Recognition of an exposed strand on peptidase M28

A lone aspartate, near the end of an otherwise largely hydrophobic strand, marks this binding site on peptidase M28 from Granulicella cerasi. Beside the strand lies a patch of aliphatic side chains bordered by charged residues. The binder is a 63-residue miniprotein. Every structure and binding effect described here is a computer prediction rather than a measurement.

Target sequence: MMLTIAFGVAQGANAQQHFRGDLALDYARQFVAIGPRWCMSPGHAKAEAYLRDQFRHDALQEDSFLANTAIGPVPMRNFIVRFPGKKDGVILLATHYETNYPLRNINFVGANDGGSTTGLLIEMANELRAKMTDGKLNGYSVWLVFLDGEEAMESWQGEDHTYGSRHLAAKWAQDGTLQRIKAFLLTDMLGD

Starting binder sequence: MKVDVNGKEVEVEVNENTDEYLELRIREGGYSWRLEMFGEYKPDTEEVKEIVKDAIIIFELAL

In silico complex, binder last:
Amino acid sequence: MMLTIAFGVAQGANAQQHFRGDLALDYARQFVAIGPRWCMSPGHAKAEAYLRDQFRHDALQEDSFLANTAIGPVPMRNFIVRFPGKKDGVILLATHYETNYPLRNINFVGANDGGSTTGLLIEMANELRAKMTDGKLNGYSVWLVFLDGEEAMESWQGEDHTYGSRHLAAKWAQDGTLQRIKAFLLTDMLGD
Amino acid sequence: MKVDVNGKEVEVEVNENTDEYLELRIREGGYSWRLEMFGEYKPDTEEVKEIVKDAIIIFELAL
Repeated sequence: MMLTIAFGVAQGANAQQHFRGDLALDYARQFVAIGPRWCMSPGHAKAEAYLRDQFRHDALQEDSFLANTAIGPVPMRNFIVRFPGKKDGVILLATHYETNYPLRNINFVGANDGGSTTGLLIEMANELRAKMTDGKLNGYSVWLVFLDGEEAMESWQGEDHTYGSRHLAAKWAQDGTLQRIKAFLLTDMLGD
Repeated sequence: MKVDVNGKEVEVEVNENTDEYLELRIREGGYSWRLEMFGEYKPDTEEVKEIVKDAIIIFELAL
């Protein structure tokens, strides 16, 4: 069965106090300072540029596609950053980096909806990079995924949601990549 | 279930366990993380423990 892979990014976690300390928070603040980042906006383009710059020395893949949405065709782009490991298989972490299109006119910056988790994954990438020896992690490969189009373009009804994750899941099911993924590691809402 | 991570025992909760899906919750360092595995994975097997160990190591990087 092709599972509807809800990557667990539907609700941004409140930034967890003190993990990786001030660095993850600094990245989250830098990212959120871009402002609203709805698909097709100037803020979205700035977010893409920010992610390209953060991962300029990493194995970054851009997954661009045209989504058929409730408001018509919308260009979207997922980012995948890969850290190869010595063990066969992948542990995958995901967040989304865009903001909600319906809220585009009220300066919604998504600090707790993709912003803080984007900062977390950027800092995690720095730690993973520092742990690699001879170009590999000592365990499984780790992929960090920054999804586009996870929020509804109009009303979150029917298939008006999770455009980026559904696109990527379908692509990976067809090309066999999905079977390499051993586990999805997701942060829940803060408060535990 | 319990998993040894470099000499430290970590408690892992089993939230869902079917023939096609295993979902675990890991509480460590003041955080709560969900680990989702698609396929016939059973808790307390060496395969699952190895995956869980690496997942714990990964999110401890965020600590």

The binder's fourth strand pairs with the target's strand, making backbone hydrogen bonds from binder S32, R34 and E36 to target D188, L186 and F184. Binder R25 and R34 form salt bridges with that aspartate, D188. The binder's helix lies alongside, placing I58 among target I91, L93, M124, V142 and L185. Each mutant is built on, and compared with, the best design so far, called the parent. All mutations are in the binder.

1. Computationally, the mutant carrying E28D, I51R, I58A and L61Q binds far less favorably than the parent. No reliable pose emerges, so only the old contacts can be read. Binder I58 fills the aliphatic patch, I51 rests on target Y140 and K182, and L61 lies against target E127, L128 and K131, while E28 has no lasting partner. Removing so much hydrophobic surface is a plausible cause, though no single mutation can be blamed.

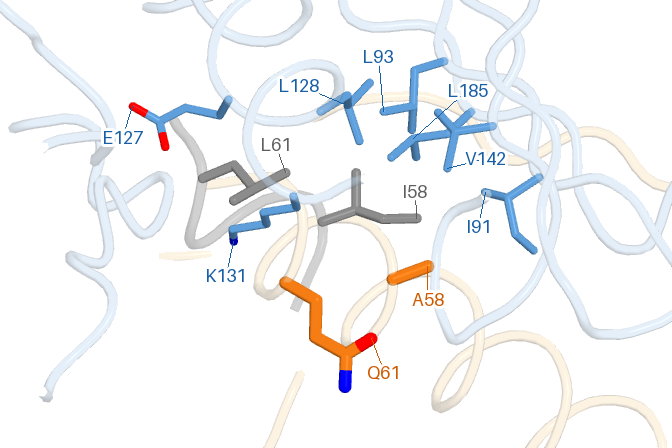
I58A and L61Q near target I91, L93, L128 and L185, with old side chains in gray, new ones in orange and target residues in blue. Dashes in these pictures mark polar contacts in a single prediction; the text counts only contacts that most of the models share.

2. The binder with E36F and D54E is predicted to outbind the parent. F36 keeps the backbone bond to target F184 and packs against A6 instead of L186, a nonpolar setting that should suit a ring better than a carboxylate. On the helix, E54 retains the salt bridge to target K87 but loses the bond to the Y140 backbone. Binder Y31 and W33 also reach target L120. Both mutations are carried forward, their shares unresolved.

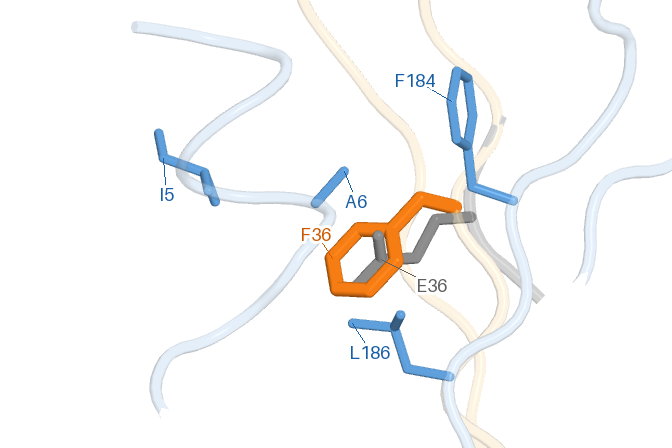
E36F beside target I5, A6, F184 and L186.

3. Predicted affinity after E54D and A62R stands below that of the parent. The shorter acid still meets target K87 and Y140. At the binder's C terminus, however, A62 nestles against target L120, E123 and M124, whereas arginine finds no stable partner. The pose shifts, and binder Y31 and W33 leave target L120. The long, charged side chain may fit this corner poorly, although its effect is not isolated.

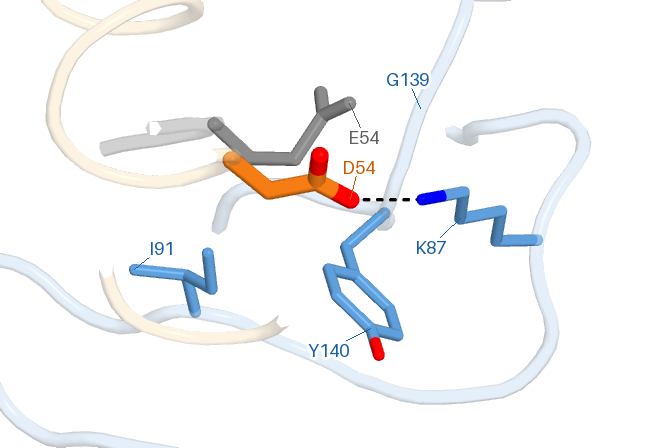
E54D with target K87, I91, G139 and Y140.

4. The complex with the F38I and A62L mutant is modelled as about as tight as the parent's. I38 keeps target F184 but gives up M2 and A6, while L62 touches the same residues as alanine. Binder Y31 and W33 lose target L120, and binder R25 regains its salt bridge to D188. The mutations may be individually harmless or may offset each other, and neither is retained.

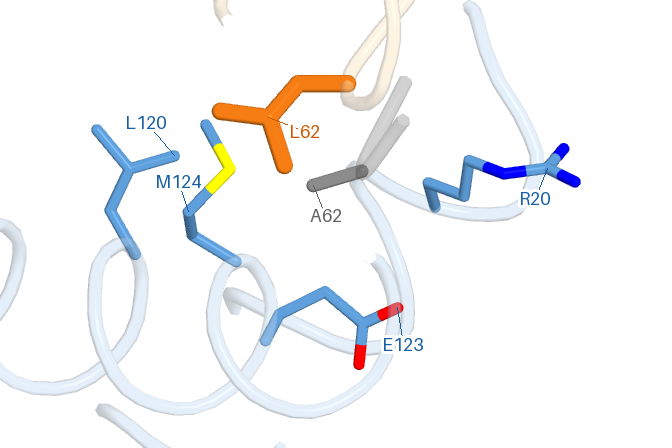
A62L against target R20, L120, E123 and M124.

5. In the calculation, the mutant carrying S32P and F36N compares unfavorably with the parent. Both strand positions keep a backbone bond, to target D188 and F184 respectively, but P32 loses contact with target L190 and N36 with A6. Proline generally strains a strand, and asparagine offers little nonpolar surface. Either could explain why new salt bridges, from binder R25 and R27 to target D188 and D192, fail to compensate.

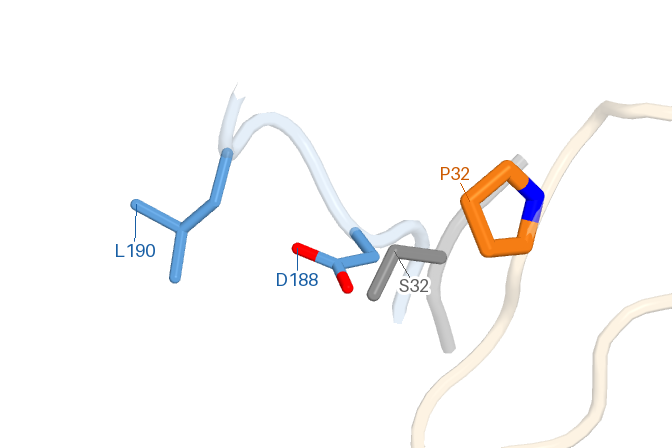
S32P next to target D188 and L190.

6. The binder with Y21F and I51H is expected to underperform the parent by a wide margin. In the third strand, F21 loses the tyrosine's contact with target I5. On the helix, H51 still lies against target K182 and adds a hydrogen bond to Y140, while binder A62 leaves target L120. These modest changes do not readily account for so large a loss.

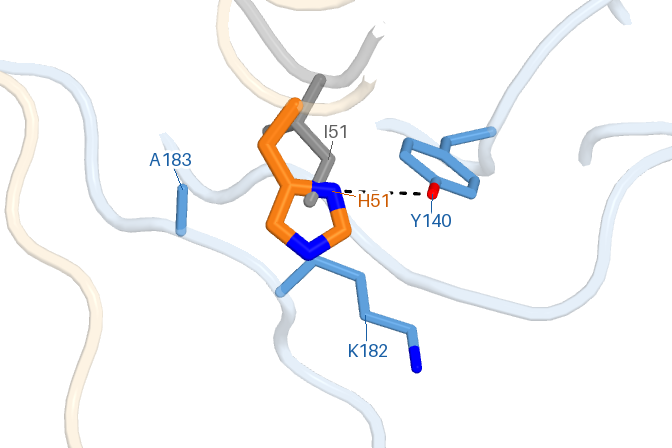
I51H among target Y140, K182 and A183.

7. Computed affinity after E20F and E50Y falls far below the parent's. Loop position 20 has no persistent target contact in either form. Y50 exchanges the glutamate's salt bridge with target K87 for a hydrogen bond and packing against K87 and Y140, and the pose moves. A neutral ring may be a poor substitute for a charge partner, though F20 could also disturb the binder itself.

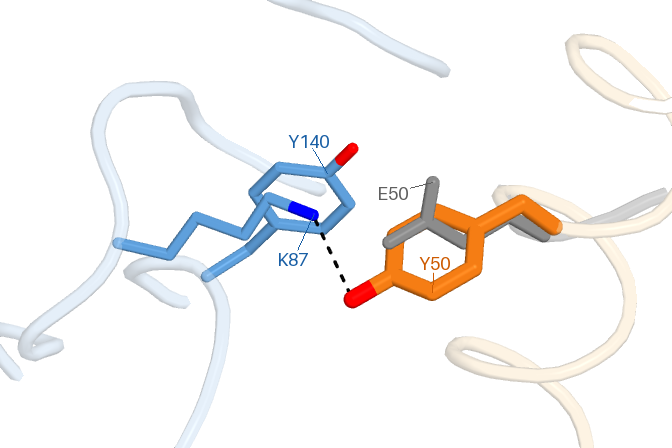
E50Y facing target K87 and Y140.

8. The complex with the S32L, M37F, K53R and I58T mutant is predicted to be tighter than the parent's. L32 preserves the backbone bond to target D188 and offers L190 a larger nonpolar partner. F37 packs against target A183, which methionine only grazes, and position 53 remains out of contact. T58 largely withdraws from the aliphatic patch, but neighboring F59 now covers target I91, M124, V142 and L185 and bonds through its backbone to R20. The smaller residue may make room for the ring. All four mutations pass together into the new parent.

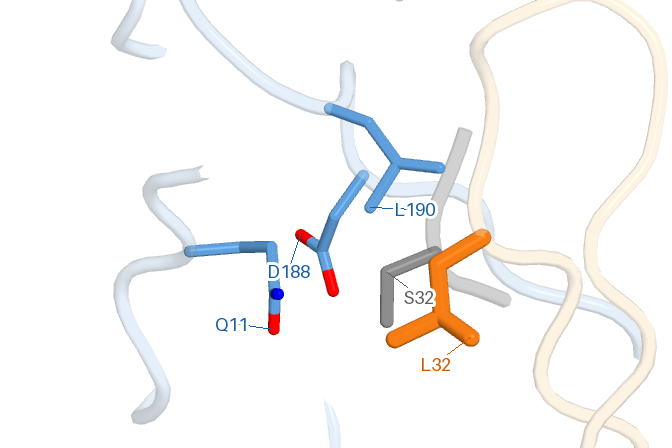
S32L with target Q11, D188 and L190.

9. Computationally, the mutant carrying L32A and W33L binds much less favorably than the parent. A32 keeps the same partners as leucine, target D188 and L190. The tryptophan spans target L120, M124, L185 and T187, but L33 reaches only T187, and binder F59 loses its bond to target R20. The contacts suggest that a broad ring is needed to bridge the target's strand and helix, though L32A may contribute.

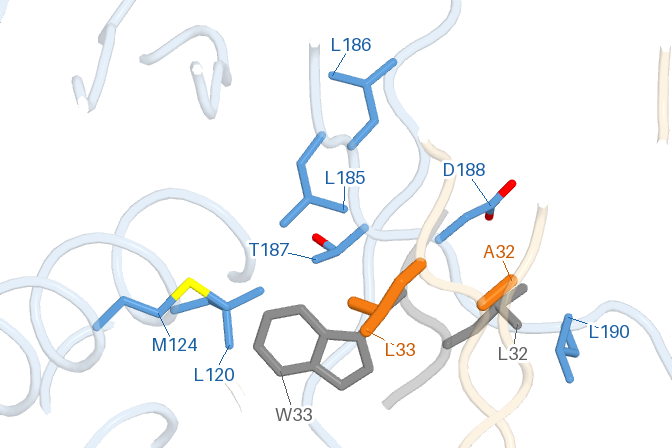
W33L and L32A near target L120, M124, L185, T187 and L190.

10. The binder with R27H, F36W, F59I and E60S is predicted to underperform the parent severely. Of the aliphatic patch, I59 retains only target L185. S60 loses the salt bridge to target K131, W36 no longer packs against L186, and H27 drops a marginal contact with L190. Backbone bonds from binder G30 and L32 to target L190 and D188 also disappear. Both the patch and the strand pairing suffer, leaving the cause divided.

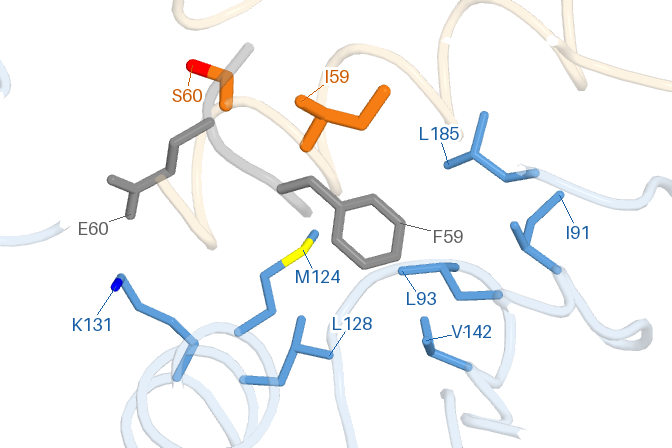
F59I and E60S beside target I91, M124, K131, V142 and L185.

11. Modelled affinity after R25E and L32A stands below that of the parent. Neither residue at position 25 holds a steady contact. A32 stays bonded to target D188 and gains a bond to T187, but loses its packing against L190. Less nonpolar cover may matter, as may an acid near target D188, which binder R25 engages in some earlier designs.

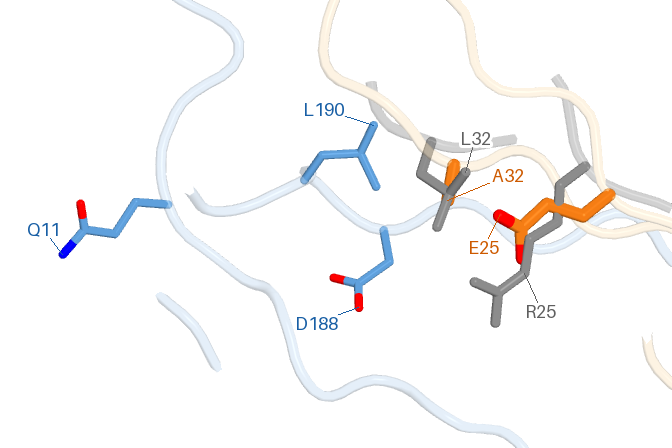
L32A and R25E with target Q11, D188 and L190.

12. The complex with the L32A and F59W mutant is computed to be far weaker than the parent's. A32 keeps the leucine's partners. W59 stays on target V142 and L185 but trades I91 and M124 for L93 and L128, and loses the bond to R20. The pose shifts, taking binder W33 off target L120. Since the drop exceeds that of mutant 11, which shares L32A, the indole is probably too bulky here.

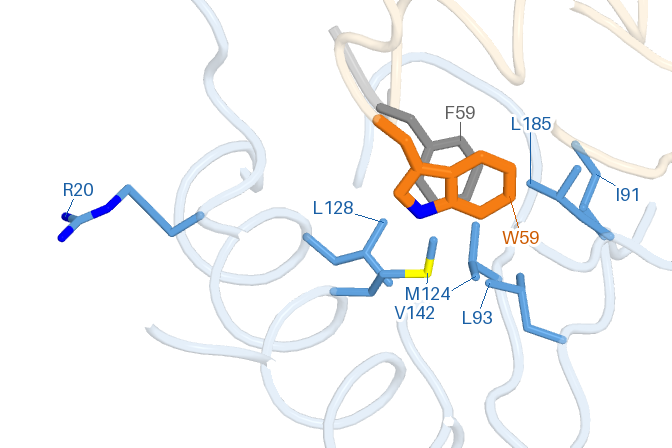
F59W among target R20, I91, L93, M124, L128, V142 and L185.

13. In the model, the mutant carrying R27D, F36L, E50K and E60D compares unfavorably with the parent. L36 preserves the phenylalanine's contacts, and D27 settles against target L190. D60 keeps the bridge to target K131, remains near the like-charged E127 and adds contacts with Q17, H18 and F19. K50 forfeits the salt bridge to target K87. That charge reversal is a likely cost, although binder F59 also loses its bond to target R20.

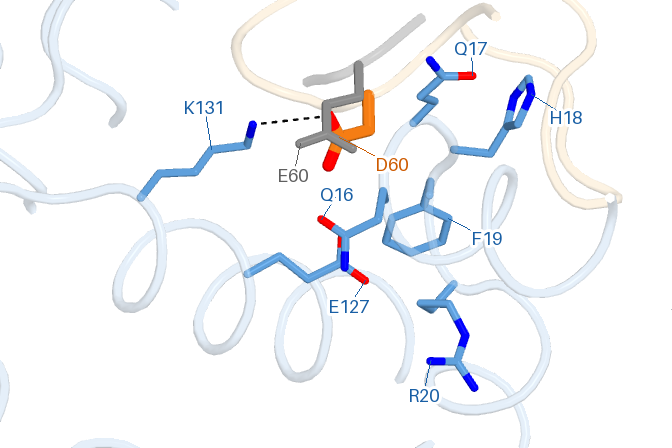
E60D near target Q17, H18, F19, E127 and K131.

14. The binder with Y31N and W33F is expected to fall far short of the parent. The tyrosine rests on target L120 and M189, whereas N31 merely brushes the end of the target strand. F33 keeps target M124, L185 and T187 but not L120. Both aromatic contacts with that leucine thus vanish, which may explain the displaced pose.

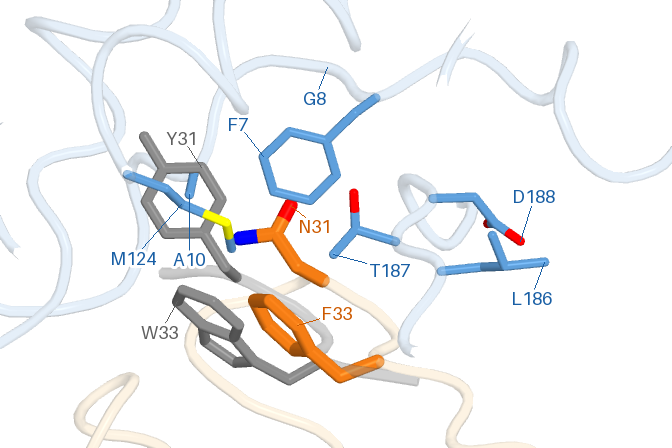
W33F and Y31N with target M124, L186, T187 and D188.

15. Predicted affinity after G29T, R34F, E50R and I57Y lies far below the parent's. The mutant has no dependable pose. In the parent, G29 and I57 hardly meet the target, but R34 bridges to target D188 and bonds to the A6 backbone, and E50 pairs with target K87. Phenylalanine cannot replace those side-chain bonds, and R50 would face another positive charge, so lost charge complementarity is a reasonable inference.

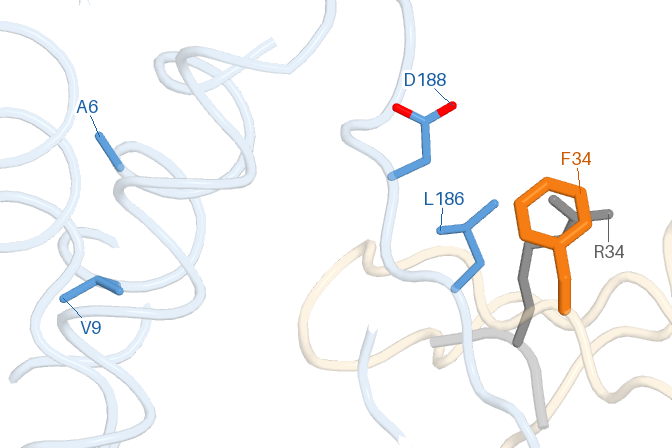
R34F beside target A6, V9, L186 and D188.

16. The complex with the R27L and I51D mutant is modelled as less tight than the parent's. L27 packs against target L190, which arginine scarcely reaches. D51 keeps the isoleucine's neighbors, target Y140 and K182, and adds a hydrogen bond to Y140. The contacts alone do not explain the loss. As with histidine in mutant 6, the new bond may not repay the cost of stripping water from a polar group.

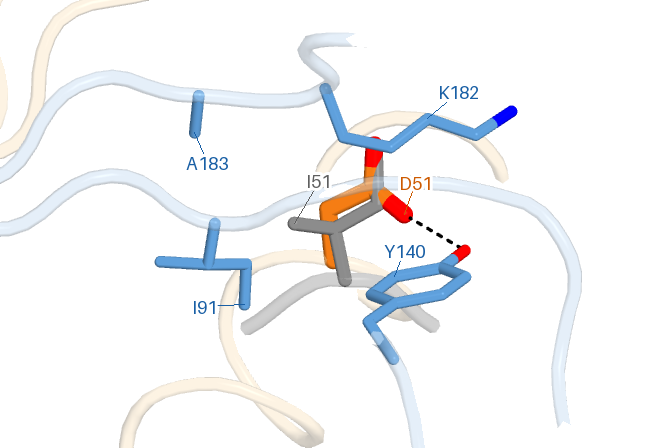
I51D among target I91, Y140, K182 and A183.

17. Computationally, the mutant carrying G29N, Y31F, R34Q and F36D binds far less favorably than the parent. N29 and F31 make no lasting contact, so the tyrosine's hold on target L120 and M189 is gone. Q34 and D36 keep their backbone bonds to the target strand, but the first loses the salt bridge to D188 and the second the packing against L186. Strand pairing evidently needs support from suitable side chains.

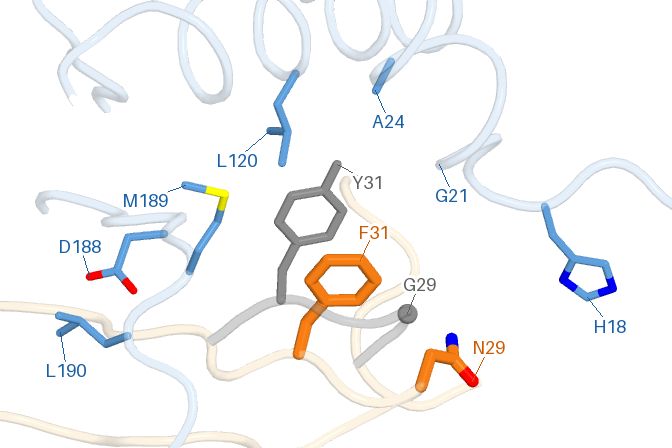
Y31F and G29N near target H18, L120, M189 and L190.

The best design is mutant 8, which carries S32L, E36F, M37F, K53R, D54E and I58T. It has a confidently modelled interface and is predicted to bind better than the starting design.

Final binder sequence: MKVDVNGKEVEVEVNENTDEYLELRIREGGYLWRLFFFGEYKPDTEEVKEIVREAIITFELAL

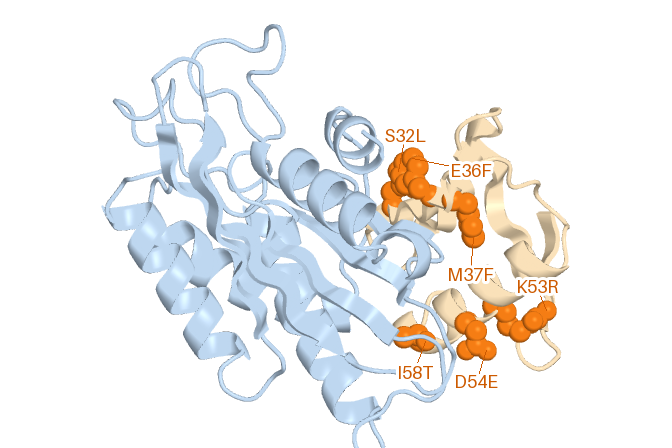
The final complex, with the target in pale blue, the binder in pale orange and side chains that differ from the start as orange spheres.

The predictions favor a binder that extends the target's sheet, with backbone bonds from binder positions 30, 32, 34 and 36 to target L190, D188, L186 and F184. Along this strand they favor nonpolar side chains at 32 and 35 to 38, tyrosine at 31 and tryptophan at 33 to cover target L120, and arginine at 34 opposite target D188. On the helix, they favor phenylalanine at 59 for the aliphatic patch, with a small neighbor at 58, isoleucine at 51 against target Y140 and K182, and acids at 50 and 54 facing target K87.

They disfavor smaller residues at 31 and 33, polar ones at 36 and 51, either isoleucine or tryptophan at 59, and loss of the charges at 34 and 50. Because the mutations always come in groups, these preferences are inferences from combinations, and an added hydrogen bond or contact is no assurance of better predicted binding.